# Side-chain substitutions in a nanobody directed at a DNA repair methyltransferase

The target was methylated-DNA–[protein]-cysteine S-methyltransferase from Bacillota, an enzyme that repairs alkylated DNA. The site lay where strands and loops near the start of the chain met a helix near its end, and it offered aromatic, aliphatic and charged side chains as well as exposed backbone.

Target sequence, possibly one domain of the protein: MSRRPFTPERLNARYVFTPWGWGWLLASPRGLWAFSWPWGSREEAAAGLERALKNGPCSPGFEKNRILEQAAEALLAFFQGFPQQLEEVPLEAGRFTPWQRRVYGVVRAIPPGETRSYGRVAEECGKPGGARAVGQALAANPLPLFIPCHRVVYGDGRLGGYGCGGPGLKECLLSLERRERG

Starting binder, a nanobody (VHH) of 126 residues: QVQLVESGGGLVQAGGSLRLSCAVSGRLASSYPLGWFRQAPGKEREFVATISSSDGATLYADSVKGRFTISRDTAKNMVFLQMNSLKIEDTALYYCAVFDLIPGGGGGPSRLRIYWGQGTQVTVSS

Computed backbone of the complex, before any changes:
């Protein structure tokens, strides 16, 4: 297995206020790099960003950035019942392993208001029986909502874990998305 | 114990105005976002407006921008929704909400718990 080289990136950051809390976004010139949400205040989000950057590729700028504006706009549209814009935001896939790219691609294609089992996602990724490996990739998801890991559940319909905001948040997200279908 | 008590709903003619109030009591820190949601008959609950406790930033659904204003009185733990130019489509049960963001272990993002009030009815007649 080849190791992907880490390339220094010029990252830009932006804070975003959503109906469910504050978040921070990071983008490279090619696409969205990370999203961390929710936080109780801008100050808490800023502290979280500082901690994340201690081990990150570089210090970000805060200049206006088209990808960050698009991402913030897509997040706000999501809460107004228009989740499809999240799928249009370019992602920095260079940061993903080949396995992560396969999993995130399959998951990103799950329509709002629908779910898939971990096992089905594994089969679509070409790894039947790989449900645990899918779960590990989704736990490492740096782009919640943009890569909609909340749409992946157990085969019996149980929600399972959700690293960003816990299972209560996953339930709220799935409930919000059902409005699109009906 | 967290309690959310809405008031100020009622029957109003289209084009009219109402002001909703929400009293938040209990142990929630003033740094949490506070907001209003609504649910029309036969529809899912939808976002209306929210205000950040920490810096007063506001956010509105497109359907209410320019007509509704969210505000708060931090000293009294009150949140208000001033509703102007009301339309028949604004008829709904209006809920106050507190987004209790519990700090995550290891310095990660917060876990979310949403507390809801019982709701106050707004009915807009033609």
């Amino acid at each position: 297995m080849s190791r992907r080289p880490f390339t220094p990136e010029r990252l830009n950051a932006r804070y975003v206020f959503t109906p469910w809390g504050w978040g921070w976004l990071l983008a490279s010139p090619r696409g969205l790099w990370a999203f961390s949400w929710p936080w109780g205040s801008r100050e808490e989000a800023a502290a979280g960003l500082e901690r994340a950057l201690k081990n990150g590729p570089c210090s970000p700028g805060f200049e206006k950035n088209r990808i960050l504006e698009q991402a913030a706009e897509a997040l706000l549209a999501f809460f107004q019942g228009f989740p499809q814009q999240l799928e249009e935001v370019p992602l920095e896939a260079g940061r993903f392993t080949p396995w992560q790219r396969r999993v995130y691609g399959v998951v990103r294609a799950i329509p709002p208001g629908e779910t898939r089992s971990y096992g089905r996602v594994a089969e679509e990724c070409g790894k039947p029986g790989g449900a645990r490996a899918v779960g590990q990739a989704l736990a490492a998801n740096p782009l919640p909502l943009f890569i909609p890991c909340h749409r992946v559940v157990y085969g019996d319909g149980r929600l399972g874990g959700y690293g960003c905001g816990g299972p209560g948040l996953k339930e709220c997200l799935l409930s919000l998305e059902r409005r699109e279908r009906g | 114990q967290v309690q959310l008590v809405e008031s100020g709903g009622g029957l109003v003619q289209a084009g009219g105005s109402l002001r909703l109030s929400c009293a938040v009591s209990g142990r929630l820190a003033s740094s949490y976002p506070l907001g209003w949601f609504r649910q029309a008959p036969g529809k899912e609950r939808e976002f209306v407006a929210t205000i950040s406790s920490s810096d007063g930033a506001t956010l509105y659904a497109d359907s209410v921008k320019g007509r509704f204003t969210i505000s708060r009185d931090t000293a009294k733990n009150m949140v208000f929704l001033q509703m102007n130019s009301l339309k028949i489509e604004d008829t709904a049960l209006y809920y106050c909400a507190v987004f209790d963001l519990i700090p995550g272990g290891g310095g990660g993002p917060s876990r979310l718990r949403i507390y809801w009030g019982q709701g106050t009815q707004v009915t807009v007649s033609s």

All structures were modelled, and every statement about binding is a prediction from the computed interface, not a measurement. Residues are numbered sequentially along each chain, not by an antibody scheme. Every substitution was made in the binder, whose three variable loops are called CDR1, CDR2 and CDR3, and each design was compared with the current lead, the best design up to that point.

## The loops around target Phe17–Gly21 and Pro38–Gly40

Thr50Ile, in CDR2, came out behind the starting design in the prediction. Thr50 had rested against target Phe17 and Pro19, whereas the isoleucine design could not be placed reliably. Both side chains are β-branched, so the lost hydroxyl or the added bulk may have mattered, but no contacts were available to decide. The starting design remained the current lead.

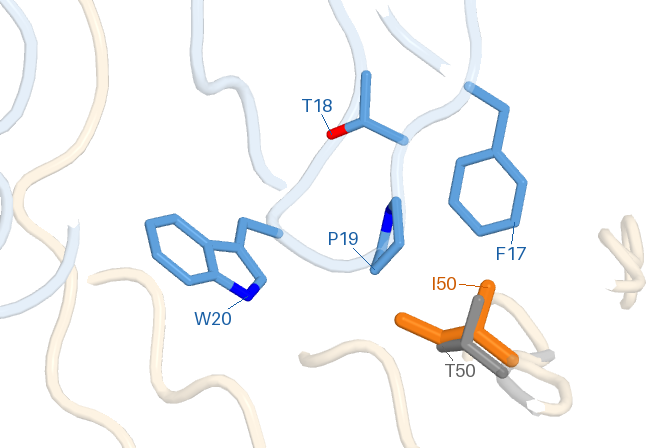
Thr50Ile beside target Phe17, Thr18, Pro19 and Trp20, with the old side chain gray, the new one orange and target residues blue. Only one of the repeated predictions is pictured each time, with dashes for its possible hydrogen bonds; the discussion ignores those that don't recur across predictions.

With Leu101Phe and Leu112Ile together in CDR3, the modelled interface improved. Leu101 had lain against target Pro38, Trp39 and Gly40; phenylalanine kept these contacts and also reached Trp20 and Gly21. A flat ring plausibly suited this surface, where glycines leave the backbone exposed. Ile112 still met target Trp20, exchanged Leu169 for Pro38 and formed a backbone hydrogen bond with Gly165. The credit could not be divided, and both substitutions were carried forward.

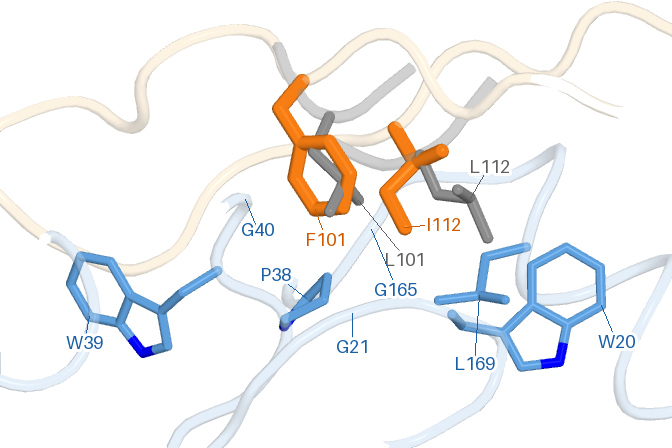
Leu101Phe and Leu112Ile with target Trp20, Gly21, Pro38, Trp39, Gly40, Gly165 and Leu169.

Ile112Arg was predicted to destabilize the complex severely. Isoleucine had occupied a nonpolar spot by target Trp20 and Pro38, and arginine left the binder without a dependable pose. A long, charged side chain was probably hard to accommodate there.

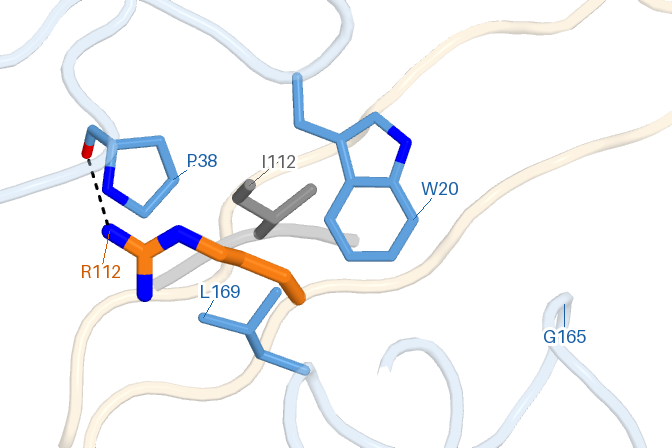
Ile112Arg near target Trp20, Pro38, Gly165 and Leu169.

Ile114Ala, further along CDR3, left the prediction essentially unchanged. Ile114 had only grazed target Trp20 and Cys172, so shortening it removed little packing. Alanine made no persistent contact, and the backbone hydrogen bond from binder Ile112 to target Gly165 disappeared without evident cost. The current lead kept Ile114.

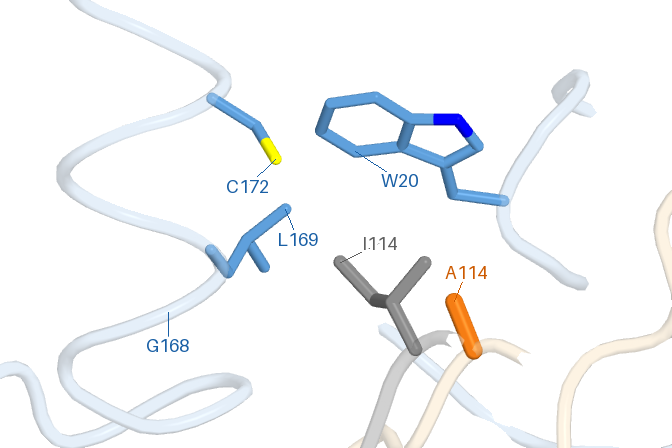
Ile114Ala near target Trp20, Gly168, Leu169 and Cys172.

The design combining Ser52Thr in CDR2 with the reversion Phe101Leu was far inferior by the score. Ser52 had touched target Phe17 and Phe101 had spanned Trp20 to Gly40, but no trustworthy arrangement emerged after the change. Leu101 had been compatible with a defined pose in the starting design, so the loss could not simply be assigned to removing the ring.

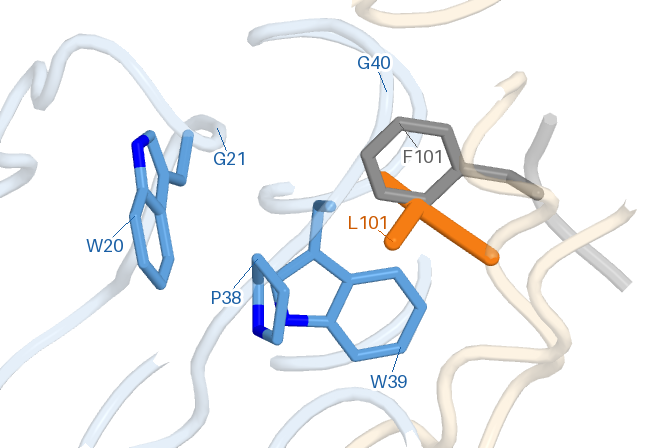
Phe101Leu with target Trp20, Gly21, Pro38, Trp39 and Gly40.

Phe101Val alone also came out far behind in the prediction. Its placement on the target was uncertain, but a short, branched valine probably could not cover the surface that phenylalanine had reached. This design isolated position 101 as a sensitive part of the interface.

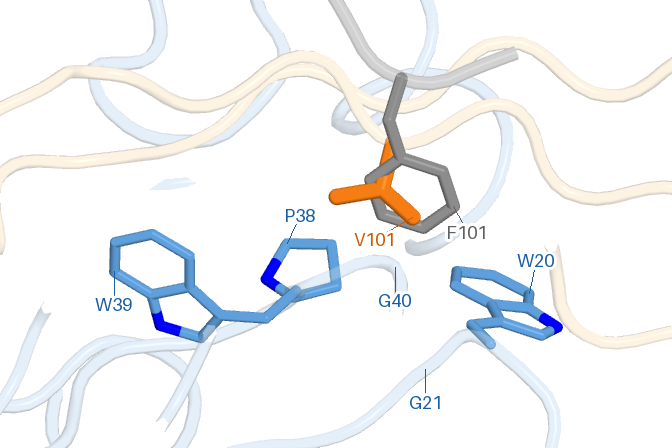
Phe101Val with target Trp20, Gly21, Pro38, Trp39 and Gly40.

The modelled interface deteriorated sharply with Ser110Phe in CDR3. Ser110 had formed backbone-to-backbone hydrogen bonds with target Pro38 and Gly165, and the new design had no reliable pose. Such bonds require the chains to approach closely, which may have left no room for a ring.

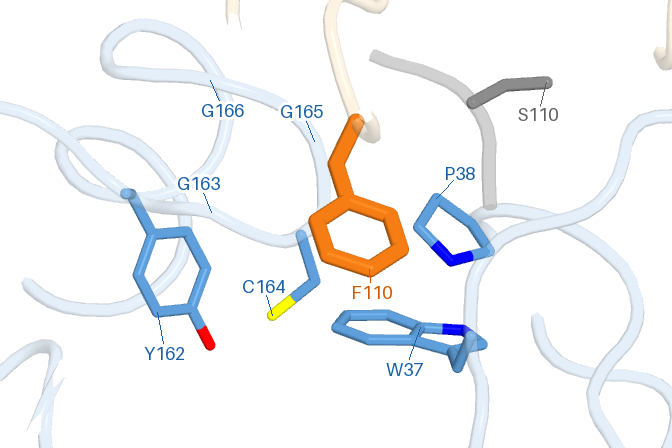
Ser110Phe laid onto the earlier design's pose, with target Trp37, Pro38 and Tyr162 to Gly166.

Ser31Tyr in CDR1, paired with Phe101Met, was inferior by the score. Ser31 had brushed target Gly40 and Ser41, and tyrosine found no lasting partner. Methionine retained Pro38, Trp39 and Gly40 but missed Trp20 and Gly21, much as leucine had. Framework interactions were also lost, including a salt bridge from binder Glu46 to target Arg179. Either substitution could have contributed, and neither was kept.

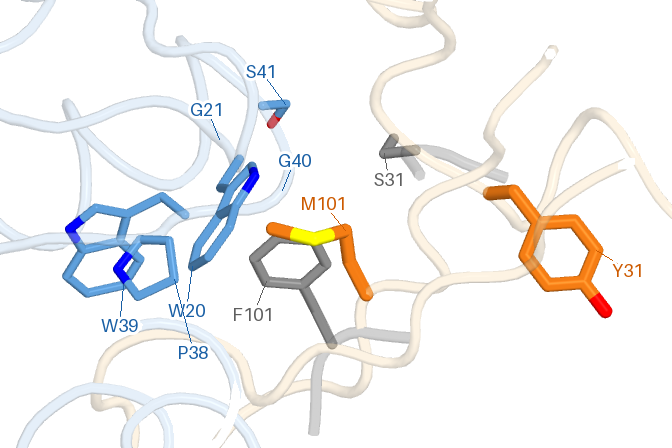
Phe101Met and Ser31Tyr with target Trp20, Gly21 and Pro38 to Ser41.

## CDR1 and CDR2 beside target Phe17, Pro19 and Trp20

Ala57Pro, in CDR2, was predicted to stabilize the complex. Alanine had touched target Phe17, while proline met both Phe17 and Pro19. Proline packs well against aromatic rings and restricts its own backbone, and either property may have helped. The binder also shifted, changing its framework contacts: Phe37 moved from target Trp20 to Cys172, and Phe47 gained packing on Trp20 and a backbone hydrogen bond to Ser175. This design became the current lead.

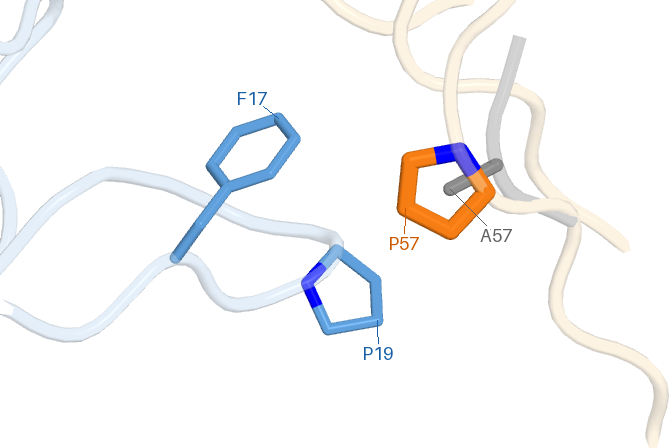
Ala57Pro with target Phe17 and Pro19, the old binder laid onto the new pose.

Pro33Ile, in CDR1, came out ahead in the prediction. Pro33 had scarcely reached target Pro19, whereas isoleucine packed against Trp20, apparently giving the indole a nonpolar partner of suitable length. Binder Ser31 also settled against target Gly40, and the framework gained contacts with Cys172 and Ser175. Ile33 joined the current lead.

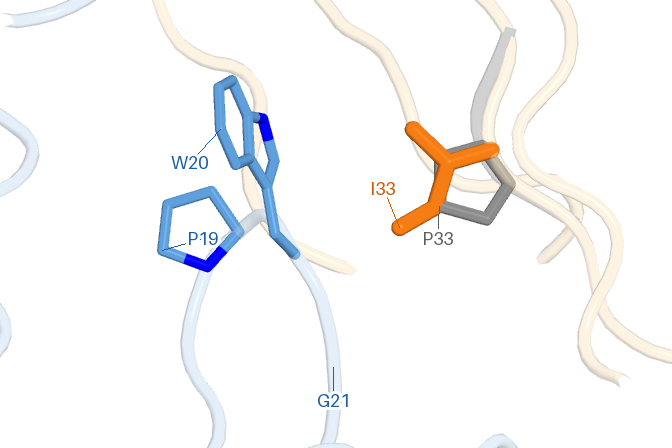
Pro33Ile beside target Pro19, Trp20 and Gly21.

Enlarging that residue through Ile33Tyr made the design far inferior by the score. Tyrosine touched target Pro19 and Gly21 as well as Trp20, but binder Ser31 lost its packing and hydrogen bond at target Gly40, and binder Phe37 left Ser175. The ring probably disturbed the surrounding fit, showing that wider contact at one position need not benefit the whole interface.

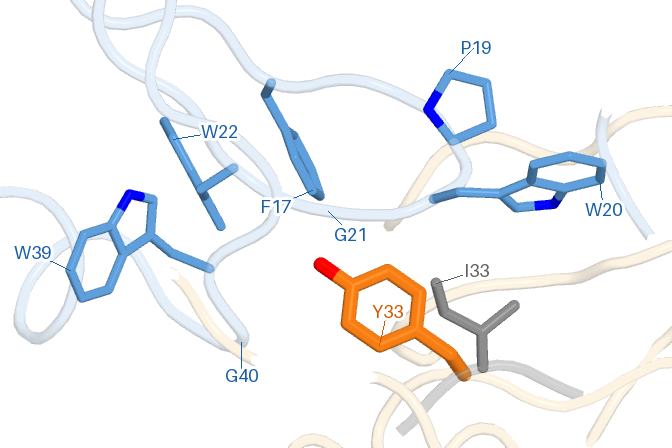
Ile33Tyr among target Phe17, Pro19 to Trp22, Trp39 and Gly40.

Ser31Thr in CDR1 and Gly56Asp in CDR2 together finished about level with the current lead in the prediction. Threonine preserved the hydroxyl, the packing on target Gly40 and the hydrogen bond to its backbone. Aspartate, like the glycine before it, only skimmed target Phe17. The contacts were essentially the same, and neither substitution was adopted.

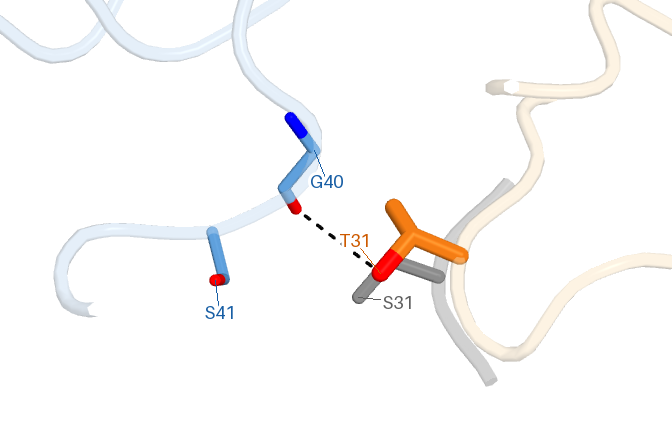
Ser31Thr beside target Gly40 and Ser41.

Ile33Ser was predicted to destabilize the complex. The small, polar serine lost target Trp20 and made only glancing contact with Pro19. The binder shifted, gaining some contacts but losing the packing of its Phe47 on Trp20. Alongside the proline and tyrosine results, this suggested that position 33 needed a nonpolar side chain of intermediate size.

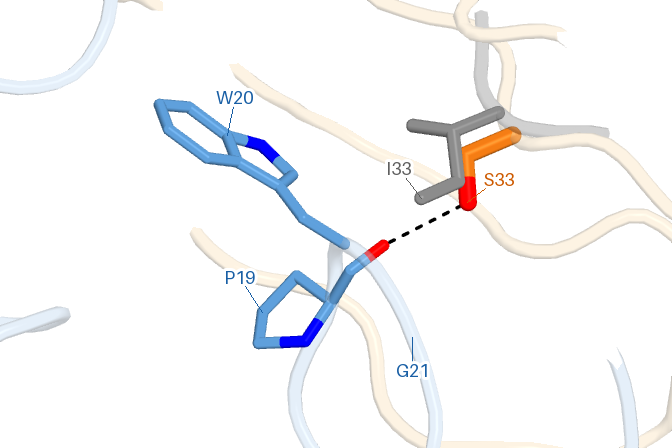
Ile33Ser beside target Pro19, Trp20 and Gly21.

When Ile33Thr was combined with the reversion Pro57Ala, the modelled interface deteriorated. Threonine was branched like isoleucine but shorter and more polar, and it lost target Trp20, only brushing Phe17 and Pro19. Ala57 kept Phe17 but exchanged Pro19 for Trp22. The pose moved, and binder Phe37 lost target Cys172 and Ser175. The separate effects could not be resolved, and the current lead retained Ile33 and Pro57.

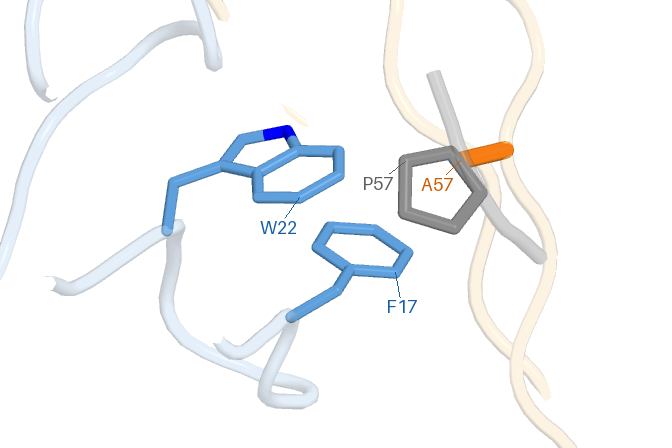
Pro57Ala with target Phe17 and Trp22, the old binder laid onto the new pose.

## CDR3 near target Trp39, Arg51 and Cys172

Gly107Asn made no appreciable difference to the score. Glycine had lain loosely near target Trp39, Gly48 and Arg51, while asparagine packed against Arg51 and hydrogen-bonded to it. A polar bond at an exposed edge competes with water, which may explain the lack of gain. Gly107 was retained.

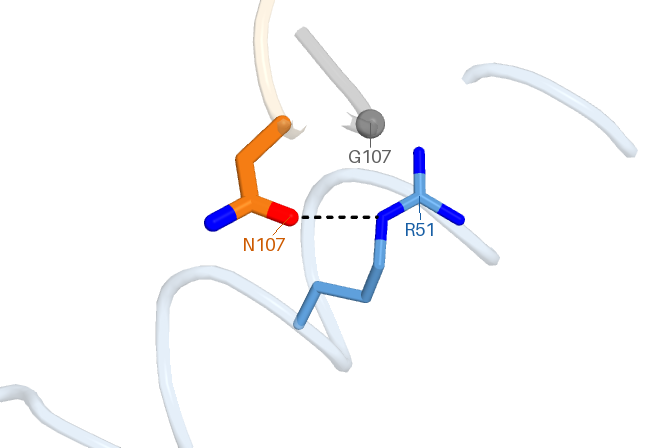
Gly107Asn with target Arg51.

At the next position, Gly108Phe came out far behind in the prediction. Glycine had made only marginal contact with target Trp39, whereas phenylalanine reached Trp37, Pro144, Cys149 and Cys164. The binder moved, however, and its Ser31 lost target Gly40 while its Phe37 lost Ser175. Accommodating the ring, or giving up the flexibility of glycine, seemingly cost more than the new packing returned.

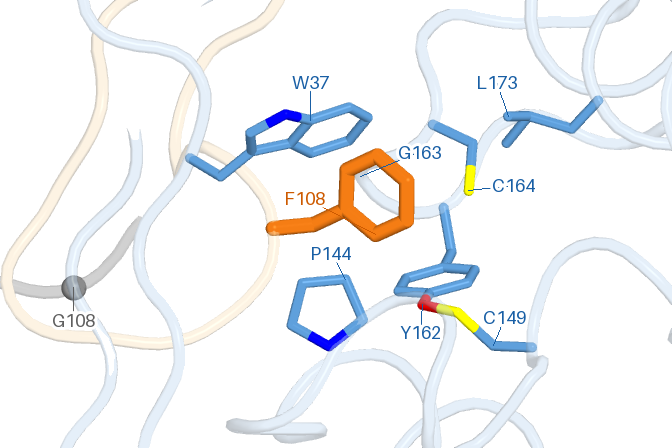
Gly108Phe with target Trp37, Pro144, Cys149 and Cys164, the old binder laid onto the new pose.

Phe99Tyr was predicted to destabilize the complex greatly, although it added only a hydroxyl. Phe99 had packed against target Trp20 and Cys172. Tyrosine instead lay against Gly168 and Leu169 and hydrogen-bonded to the Gly168 backbone, while binder Thr50 lost its packing on Trp20. Satisfying the hydroxyl appeared to draw the ring out of a favorable nonpolar setting.

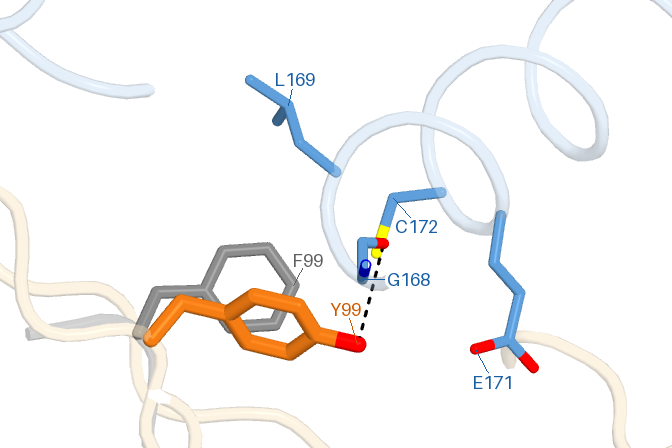
Phe99Tyr with target Gly168, Leu169, Glu171 and Cys172, the old binder laid onto the new pose.

## The assembled interface

The best design overall carried Pro33Ile, Ala57Pro, Leu101Phe and Leu112Ile. It was far superior to the starting design by the score, and its interface was modelled with confidence.

Final sequence: QVQLVESGGGLVQAGGSLRLSCAVSGRLASSYILGWFRQAPGKEREFVATISSSDGPTLYADSVKGRFTISRDTAKNMVFLQMNSLKIEDTALYYCAVFDFIPGGGGGPSRIRIYWGQGTQVTVSS

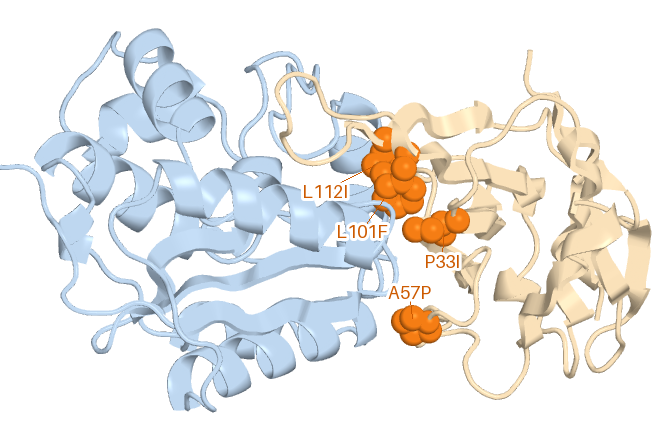
The whole final complex, with the target pale blue, the binder pale orange and the side chains that differ from the start as orange spheres.

## What the target asked of a binder

The predictions favored close, largely nonpolar packing around target Trp20. A medium-sized aliphatic residue suited binder position 33, and phenylalanine suited position 99. Framework Phe47 shared this surface, as did Thr50, which hydrogen-bonded to Trp20 in the final model. Nearby, proline at position 57 fitted target Phe17 and Pro19.

Along target Pro38 to Gly40, the preferred combination was an aromatic ring at binder position 101 and isoleucine at 112, with a small Ser110 allowing backbone pairing. Serine or threonine at position 31 could hydrogen-bond to target Gly40. The framework completed the interface along the target helix, with binder Phe37 and Trp116 on Cys172 and binder Glu44 in a salt bridge with Arg178, although these residues were never varied.

The predictions disfavored large rings at binder positions 33, 108 and 110, short side chains at 33 and 101, arginine at 112, tyrosine at 99 and isoleucine at 50. The substitutions tried at positions 56, 107 and 114 were tolerated without benefit. New contacts tended to be favored only when the surrounding packing survived them.